Mutations in a nanobody designed against a phasin

The target is a phasin protein from the Telluria group.

Target sequence: MANPNMDGYWLAFSQAYFAADQERDYFEGLAKSSILEEDKIRFFQAALQLKGLVSQMESANAAAIDRFNKTSLKGPSDDTLATAKTLATAFAAKIAVTAKTQTAVTLTTKFLSEWTKLGAD

Starting nanobody: DVQLVESGGGLVQAGGSLRLSCAASGFTSSNNIMYWGRQAPGKGREWVSGINWKGTPIAYASSVKGRFTISRDNAKNTLYLQMNNLKPEDTALYYCVKIVIRSDRGKGIIDPFEYWGQGTQVTVSS

Predicted starting complex, target first:
Amino acid sequence: MANPNMDGYWLAFSQAYFAADQERDYFEGLAKSSILEEDKIRFFQAALQLKGLVSQMESANAAAIDRFNKTSLKGPSDDTLATAKTLATAFAAKIAVTAKTQTAVTLTTKFLSEWTKLGAD
Amino acid sequence: DVQLVESGGGLVQAGGSLRLSCAASGFTSSNNIMYWGRQAPGKGREWVSGINWKGTPIAYASSVKGRFTISRDNAKNTLYLQMNNLKPEDTALYYCVKIVIRSDRGKGIIDPFEYWGQGTQVTVSS
């Protein structure tokens, strides 16, 4: 029997994924518009770090789908879906308001750590 | 407003191939995710495959991996599903979904919205 929770999972992942990529783009814009060279470097480095983390989010999503496919449900459980929704909503809200490069990288790294655990047990 | 129209379905014998298209119209942000789902008669919806805005496939359902290939042509605003080695179990209404984000960065708003197509029927005879 098909698992309808996959639709909800994709919506949750998409929310977090776009939020992280929009923050990467925001810092890239700040780097381009900054007058001081040290600010250009700081914002560019943050954008590069977020680019790598966004790529890791893609890999984590593929790994989660593979894990879901190996279960009898062929998708996330209700509890796993609820966790994904909570993580994505909280992350998106926090990262969308930060202009601090270290905070954005830390938030995304923590999100990724939690996302890699989805469906692992 | 976004509209999605699927095409390319039909009747095909087991072992055959079909290519589905999903034409998107309306303005959305360039950053979006699209996926194919399907619904067989009397069964729930099944997610099939998704793809990011850069055209990189993200994942496939285990039931179709190795047989189906998702792709997109952003210049034509069209999503594709190449289906090879079709089986009777693949018989379903196939639909595309586009996830876009409404955002307001300063207010912490990142709201996903789904747009759904009507679907195109694929029937695989044994």
């Amino acid at each position: 029997m098909a698992n309808p929770n996959m639709d909800g999972y994709w919506l949750a992942f998409s929310q977090a994924y776009f939020a992280a990529d929009q923050e990467r783009d925001y810092f890239e814009g700040l780097a381009k518009s900054s007058i001081l060279e040290e600010d250009k470097i700081r914002f560019f480095q943050a954008a590069l770090q977020l680019k790598g983390l966004v790529s890791q989010m893609e890999s984590a999503n593929a790994a989660a789908i593979d894990r879901f496919n190996k279960t009898s449900l062929k998708g996330p459980s209700d509890d796993t879906l609820a966790t994904a929704k909570t993580l994505a909503t909280a992350f998106a809200a926090k990262i969308a308001v930060t202009a601090k490069t270290q905070t954005a990288v830390t938030l995304t790294t923590k999100f990724l750590s939690e996302w890699t655990k989805l469906g692992a047990d | 407003d976004v509209q999605l129209v699927e095409s390319g379905g039909g009747l095909v014998q087991a072992g055959g191939s079909l290519r589905l298209s999903c034409a998107a119209s309306g303005f959305t942000s360039s950053n979006n995710i699209m996926y194919w789902g399907r619904q067989a008669p009397g069964k729930g919806r099944e997610w099939v495959s998704g793809i990011n805005w850069k055209g990189t496939p993200i994942a496939y359902a285990s039931s179709v991996k190795g047989r189906f290939t998702i792709s997109r042509d952003n210049a034509k605003n069209t999503l594709y599903l190449q289906m090879n080695n079709l089986k009777p179990e693949d018989t379903a209404l196939y639909y595309c979904v586009k996830i876009v984000i409404r955002s307001d960065r300063g207010k912490g708003i990142i709201d996903p919205f789904e747009y759904w197509g009507q679907g195109t029927q694929v029937t695989v005879s044994s």

Every structure and outcome described here is a computational prediction, and none comes from measurement.

1. The first design carries S30F+S103Y. In the starting nanobody, which is the initial reference, S30 in CDR1 has no lasting target contact, and S103 in CDR3 hydrogen-bonds to target Q22. The design ranks higher and becomes the reference. Y103 lies against target F18 and Q22, while F30 stays unengaged. The added aromatic surface at 103 is a plausible cause, although neither mutation is tested alone.

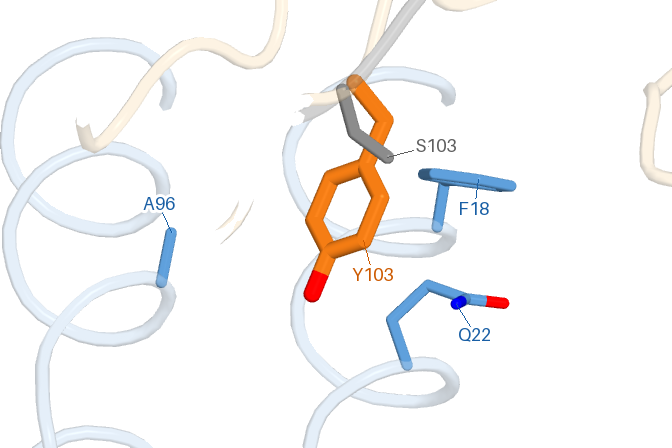
S103Y beside target F18, Q22 and A96, with the old side chain gray, the new one orange and target residues blue. These views use one predicted model apiece and draw its polar contacts as dashes; the text counts only contacts that most of the models share.

2. I33L+I58S alters CDR1's I33, which touches target W10, S14 and Y17, and CDR2's I58, which touches target W10, F13 and Y17. The ranking is essentially unchanged, so the reference stays. L33 keeps the same partners, but S58 retains only W10. Binder Y35 and W116 lose interactions with target D7, while A59 gains target I65, perhaps offsetting the losses.

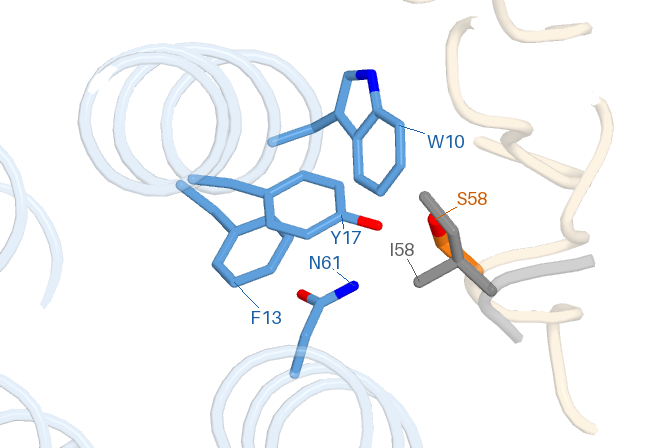
I58S with target W10, F13, Y17 and N61.

3. I33P+I101L again replaces I33, along with CDR3's I101, which rests against target S14 and F18. This pair outperforms the reference in silico and is carried forward. The nanobody shifts: P33 keeps only target S14, L101 adds target Q15, and framework S62 reaches target N69, although R45 loses its salt bridge to target D7. The new placement may suit the helical surface better, but the mutations' contributions cannot be separated.

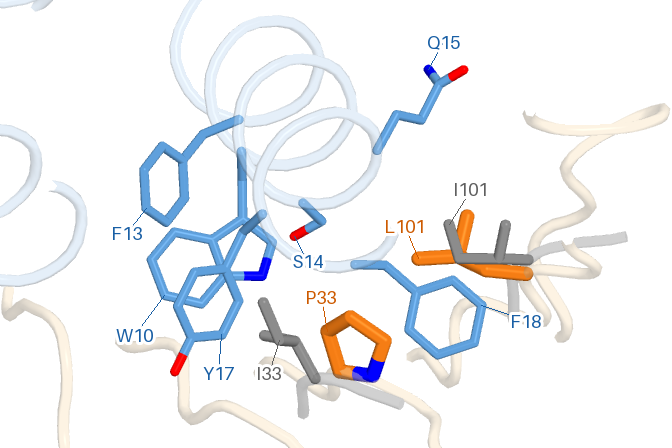
I33P+I101L among target W10, F13, S14, Q15, Y17 and F18.

4. I99V shortens a CDR3 side chain that touches target L11. The mutation is predicted to be harmful and is dropped. V99 meets target S14 instead, the pose moves, and binder N31 and P33 lose target F18 and S14, respectively. Isoleucine's extra carbon probably supplies the reach needed for hydrophobic contact with L11.

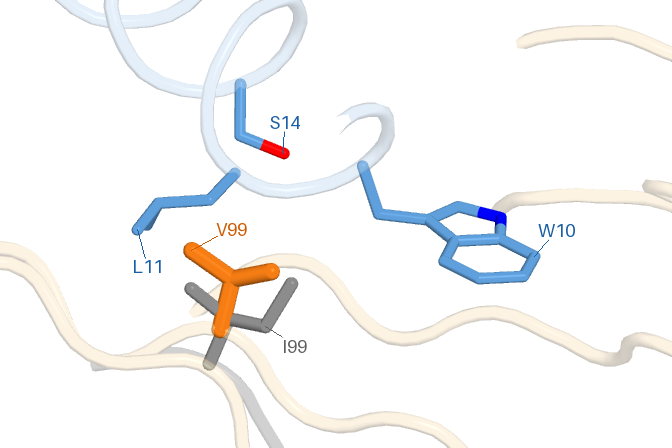
I99V near target W10, L11 and S14.

5. G50D+W53G changes CDR2, where G50 grazes target W10 and W53 covers target Y17, F18 and D21. The design ranks far lower and is discarded. No reliable pose emerges, so its contacts are unknown. Removing a large ring from an aromatic patch could be costly, as could placing a charge beside target W10.

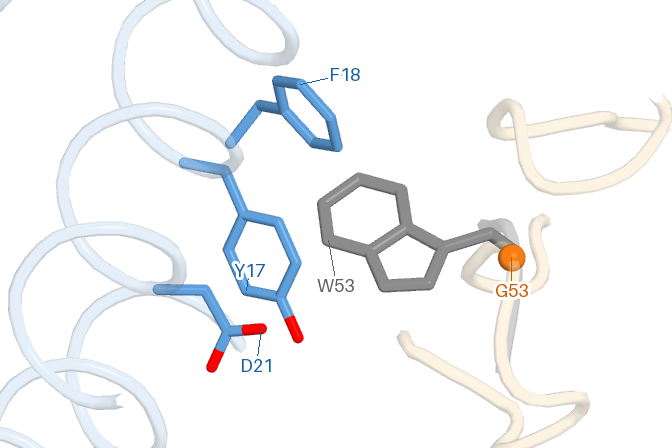
The site of W53G, with target Y17, F18 and D21.

6. I51V+G106V replaces CDR2's I51, in marginal contact with target W10, and CDR3's G106, which shares a main-chain hydrogen bond with target A96. It underperforms in silico, leaving the reference in place. V51 has no persistent partner, and V106 only brushes target V97. Valine may disfavor the backbone shape that lets glycine bond to A96, though I51V could also contribute.

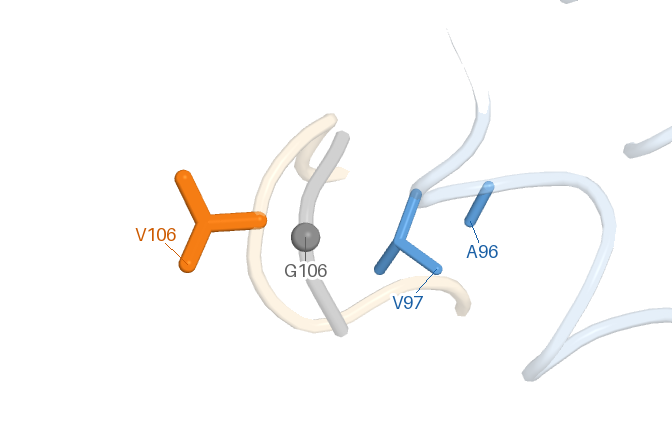
G106V beside target A96 and V97.

7. L101M exchanges the leucine lying against target S14, Q15 and F18 for methionine. The change is predicted to be harmless but brings no advantage, and leucine is retained. M101 keeps these partners, as seems reasonable for a flexible hydrophobic residue of similar size. Binder I110 gains contacts with target Q15, F18 and A19, possibly balancing Y103's loss of target A19 and E23.

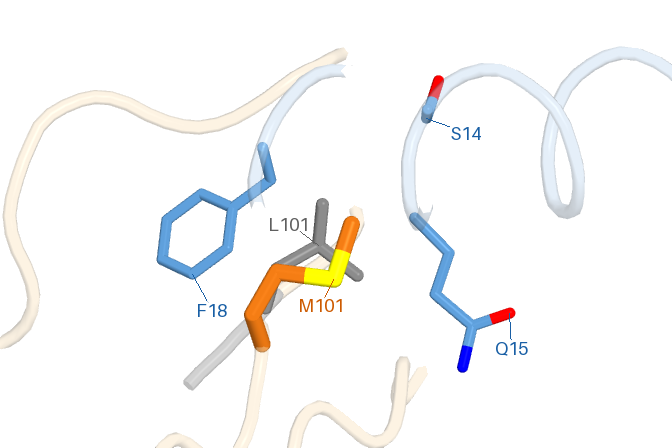
L101M against target S14, Q15 and F18.

8. G108Y+P112E alters two lightly engaged CDR3 residues: G108 skims target A92 and A96, and P112 skims target L11 and Q15. The pair is predicted to be very harmful and is not kept. The nanobody cannot be placed with confidence. Glycine's flexibility and proline's rigidity may both help shape the loop, and glutamate may be a poor neighbor for target L11.

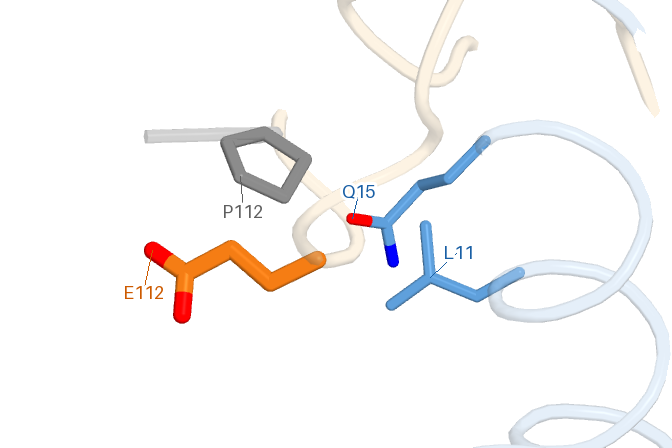
P112E overlaid on the reference pose, with target L11 and Q15.

9. In L101F+I109P, both original CDR3 residues touch target Q15 and F18, and L101 also touches target S14. This design ranks far below the reference and is set aside. F101 loses S14, P109 contacts target A92 instead, and binder Y103 loses its hydrogen bond to target E23. A rigid ring at 101, a constrained backbone at 109, or both may distort the loop.

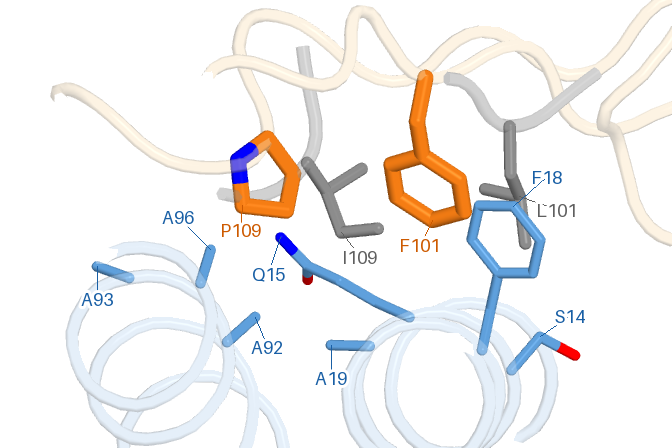
L101F+I109P with target S14, Q15, F18, A19, A92, A93 and A96.

10. N52T+E114L changes CDR2's N52, which sits against target Y17, and CDR3's E114, which just reaches target L11. The design underperforms severely in silico and is rejected. T52 still meets Y17, while L114 contacts target D7, against which binder Y35 and W47 no longer pack. Leucine may suit this acidic neighbor poorly, but Y35 gains a hydrogen bond there, and the contacts do not explain so large a drop.

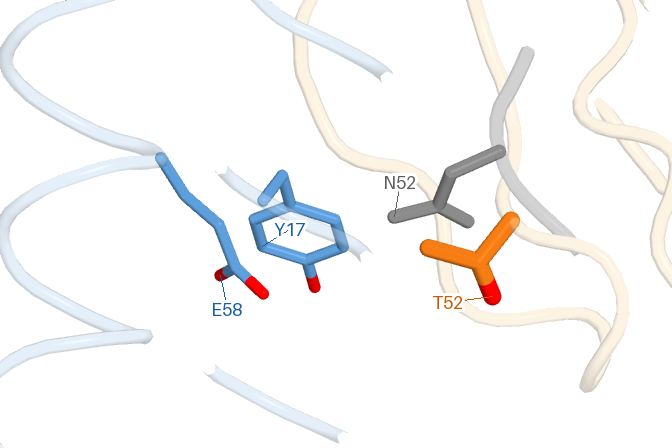
N52T near target Y17 and E58.

11. L101W+G108W puts tryptophans where leucine contacts target S14, Q15 and F18 and where glycine grazes target A92 and A96. The ranking is much lower, and the reference stands. W101 keeps leucine's partners and W108 reaches target F18, but the pose shifts and binder Y103 loses target F18, A19 and Q22. The added bulk appears to displace the tyrosine.

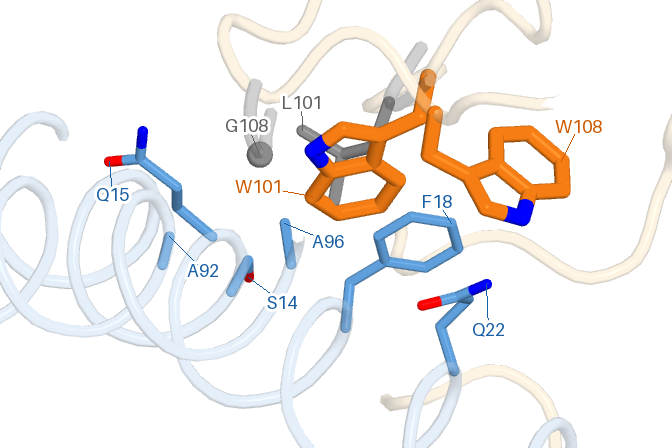
L101W+G108W with target S14, Q15, F18, Q22, A92 and A96.

12. G50P replaces the CDR2 glycine at the edge of target W10. It ranks lower and is not adopted. Both P50 and binder P33 now lie against W10, while N31 loses target F18 and W47 loses target D7. Proline may strain the strand or crowd its neighbors, outweighing the added contact.

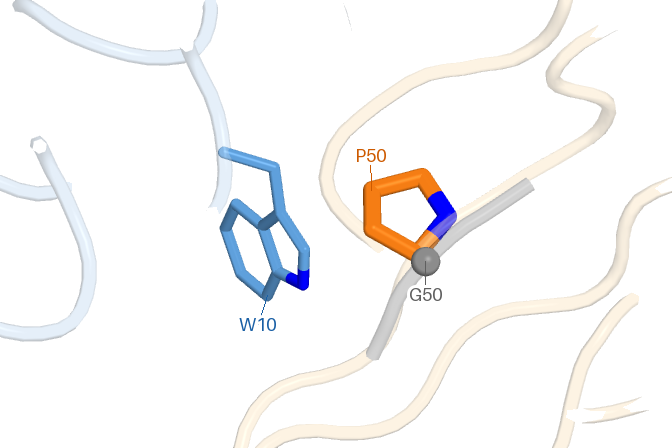
G50P beside target W10.

13. P112L, made alone, replaces the proline that lightly touches target L11 and Q15. Leucine is predicted to be harmful, so proline stays. L112 engages both residues more fully, and binder R45 regains its salt bridge to target D7. These gains do not explain the result, which may reflect a loss of proline's restraint on CDR3.

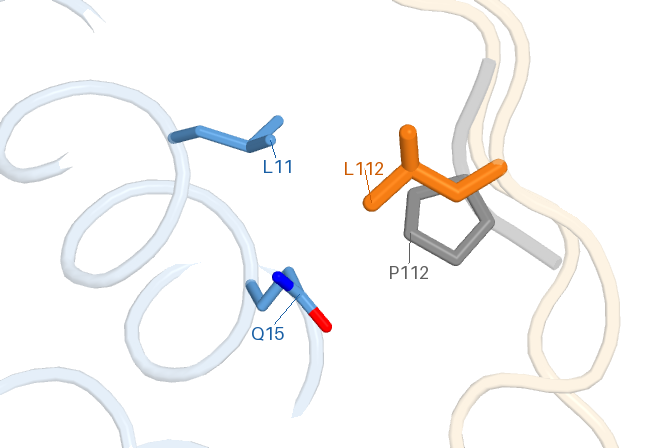
P112L against target L11 and Q15.

14. P57S changes a CDR2 proline that has no consistent target contact. The mutation is predicted to be helpful, and this design becomes the reference. S57 touches target E58 and hydrogen-bonds to target N61, while binder T56 gains a hydrogen bond to E58. A small polar residue and a freer backbone probably let CDR2 engage this polar patch, even though binder N52 loses its packing against target Y17.

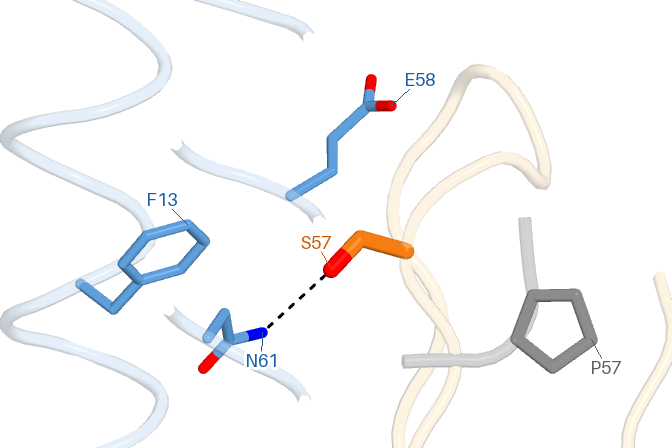
P57S with target F13, E58 and N61, the previous binder overlaid on the new pose.

15. I51F+I109L replaces I51, which only brushes target W10, and I109, which rests on target Q15 and F18. The design ranks far lower and is discarded. F51 remains marginal to W10, and L109 keeps Q15 but trades F18 for target A92. Losing F18 may matter, as may fitting a larger residue into the nanobody at 51; the two effects are not separated.

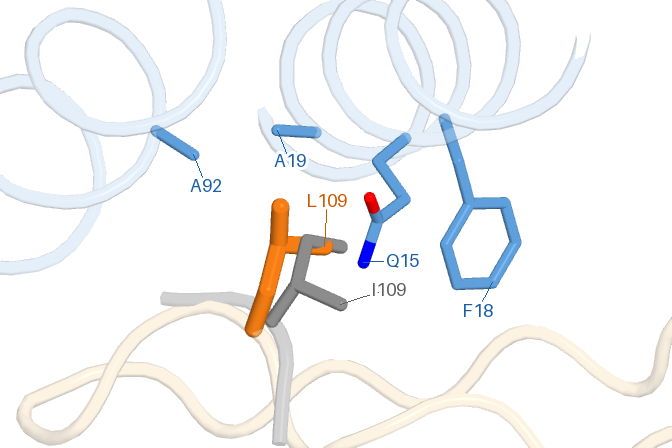
I109L among target Q15, F18, A19 and A92.

The best design overall is design 14, which carries S30F+I33P+P57S+I101L+S103Y. It ranks far higher than the starting nanobody, and its interface is predicted with confidence.

Final sequence: DVQLVESGGGLVQAGGSLRLSCAASGFTSFNNPMYWGRQAPGKGREWVSGINWKGTSIAYASSVKGRFTISRDNAKNTLYLQMNNLKPEDTALYYCVKIVLRYDRGKGIIDPFEYWGQGTQVTVSS

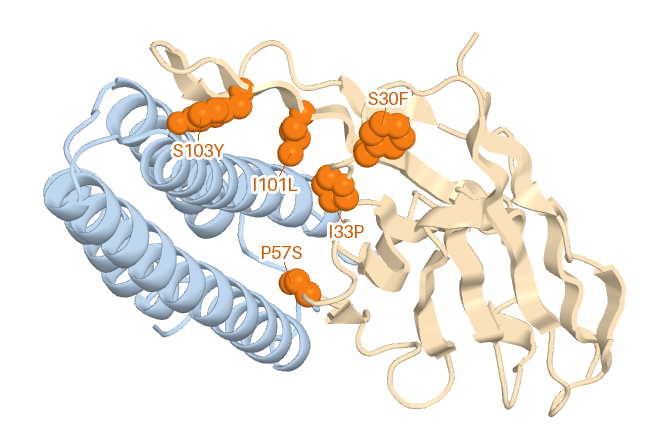
The final complex, with the target pale blue, the nanobody pale orange and side chains that differ from the start as orange spheres.

The predictions favor a binder that covers the target's helical face around Q15, Y17 and F18 with aromatic residues at 53 and 103, a medium-sized hydrophobic residue such as leucine or methionine at 101, and isoleucine at 109. Farther along, binder I99 reaches target L11, P33 meets target S14, and Y35 and W47 cover target D7 and W10. Polar contacts surround this core: serine at 57 and T56 bond to target N61 and E58, Y103 and R105 engage target E23, and the backbone of G106 pairs with target A96.

The predictions disfavor shortening binder I99, introducing proline at 50 and replacing P112. Paired mutations also caution, less specifically, against losing W53, placing aromatic rings at 101 or 108, replacing I51, G106 or I109, and combining N52T with E114L. Lightly engaged residues such as G50 and P112 appear worth preserving, since fuller contact at either position accompanies a lower ranking.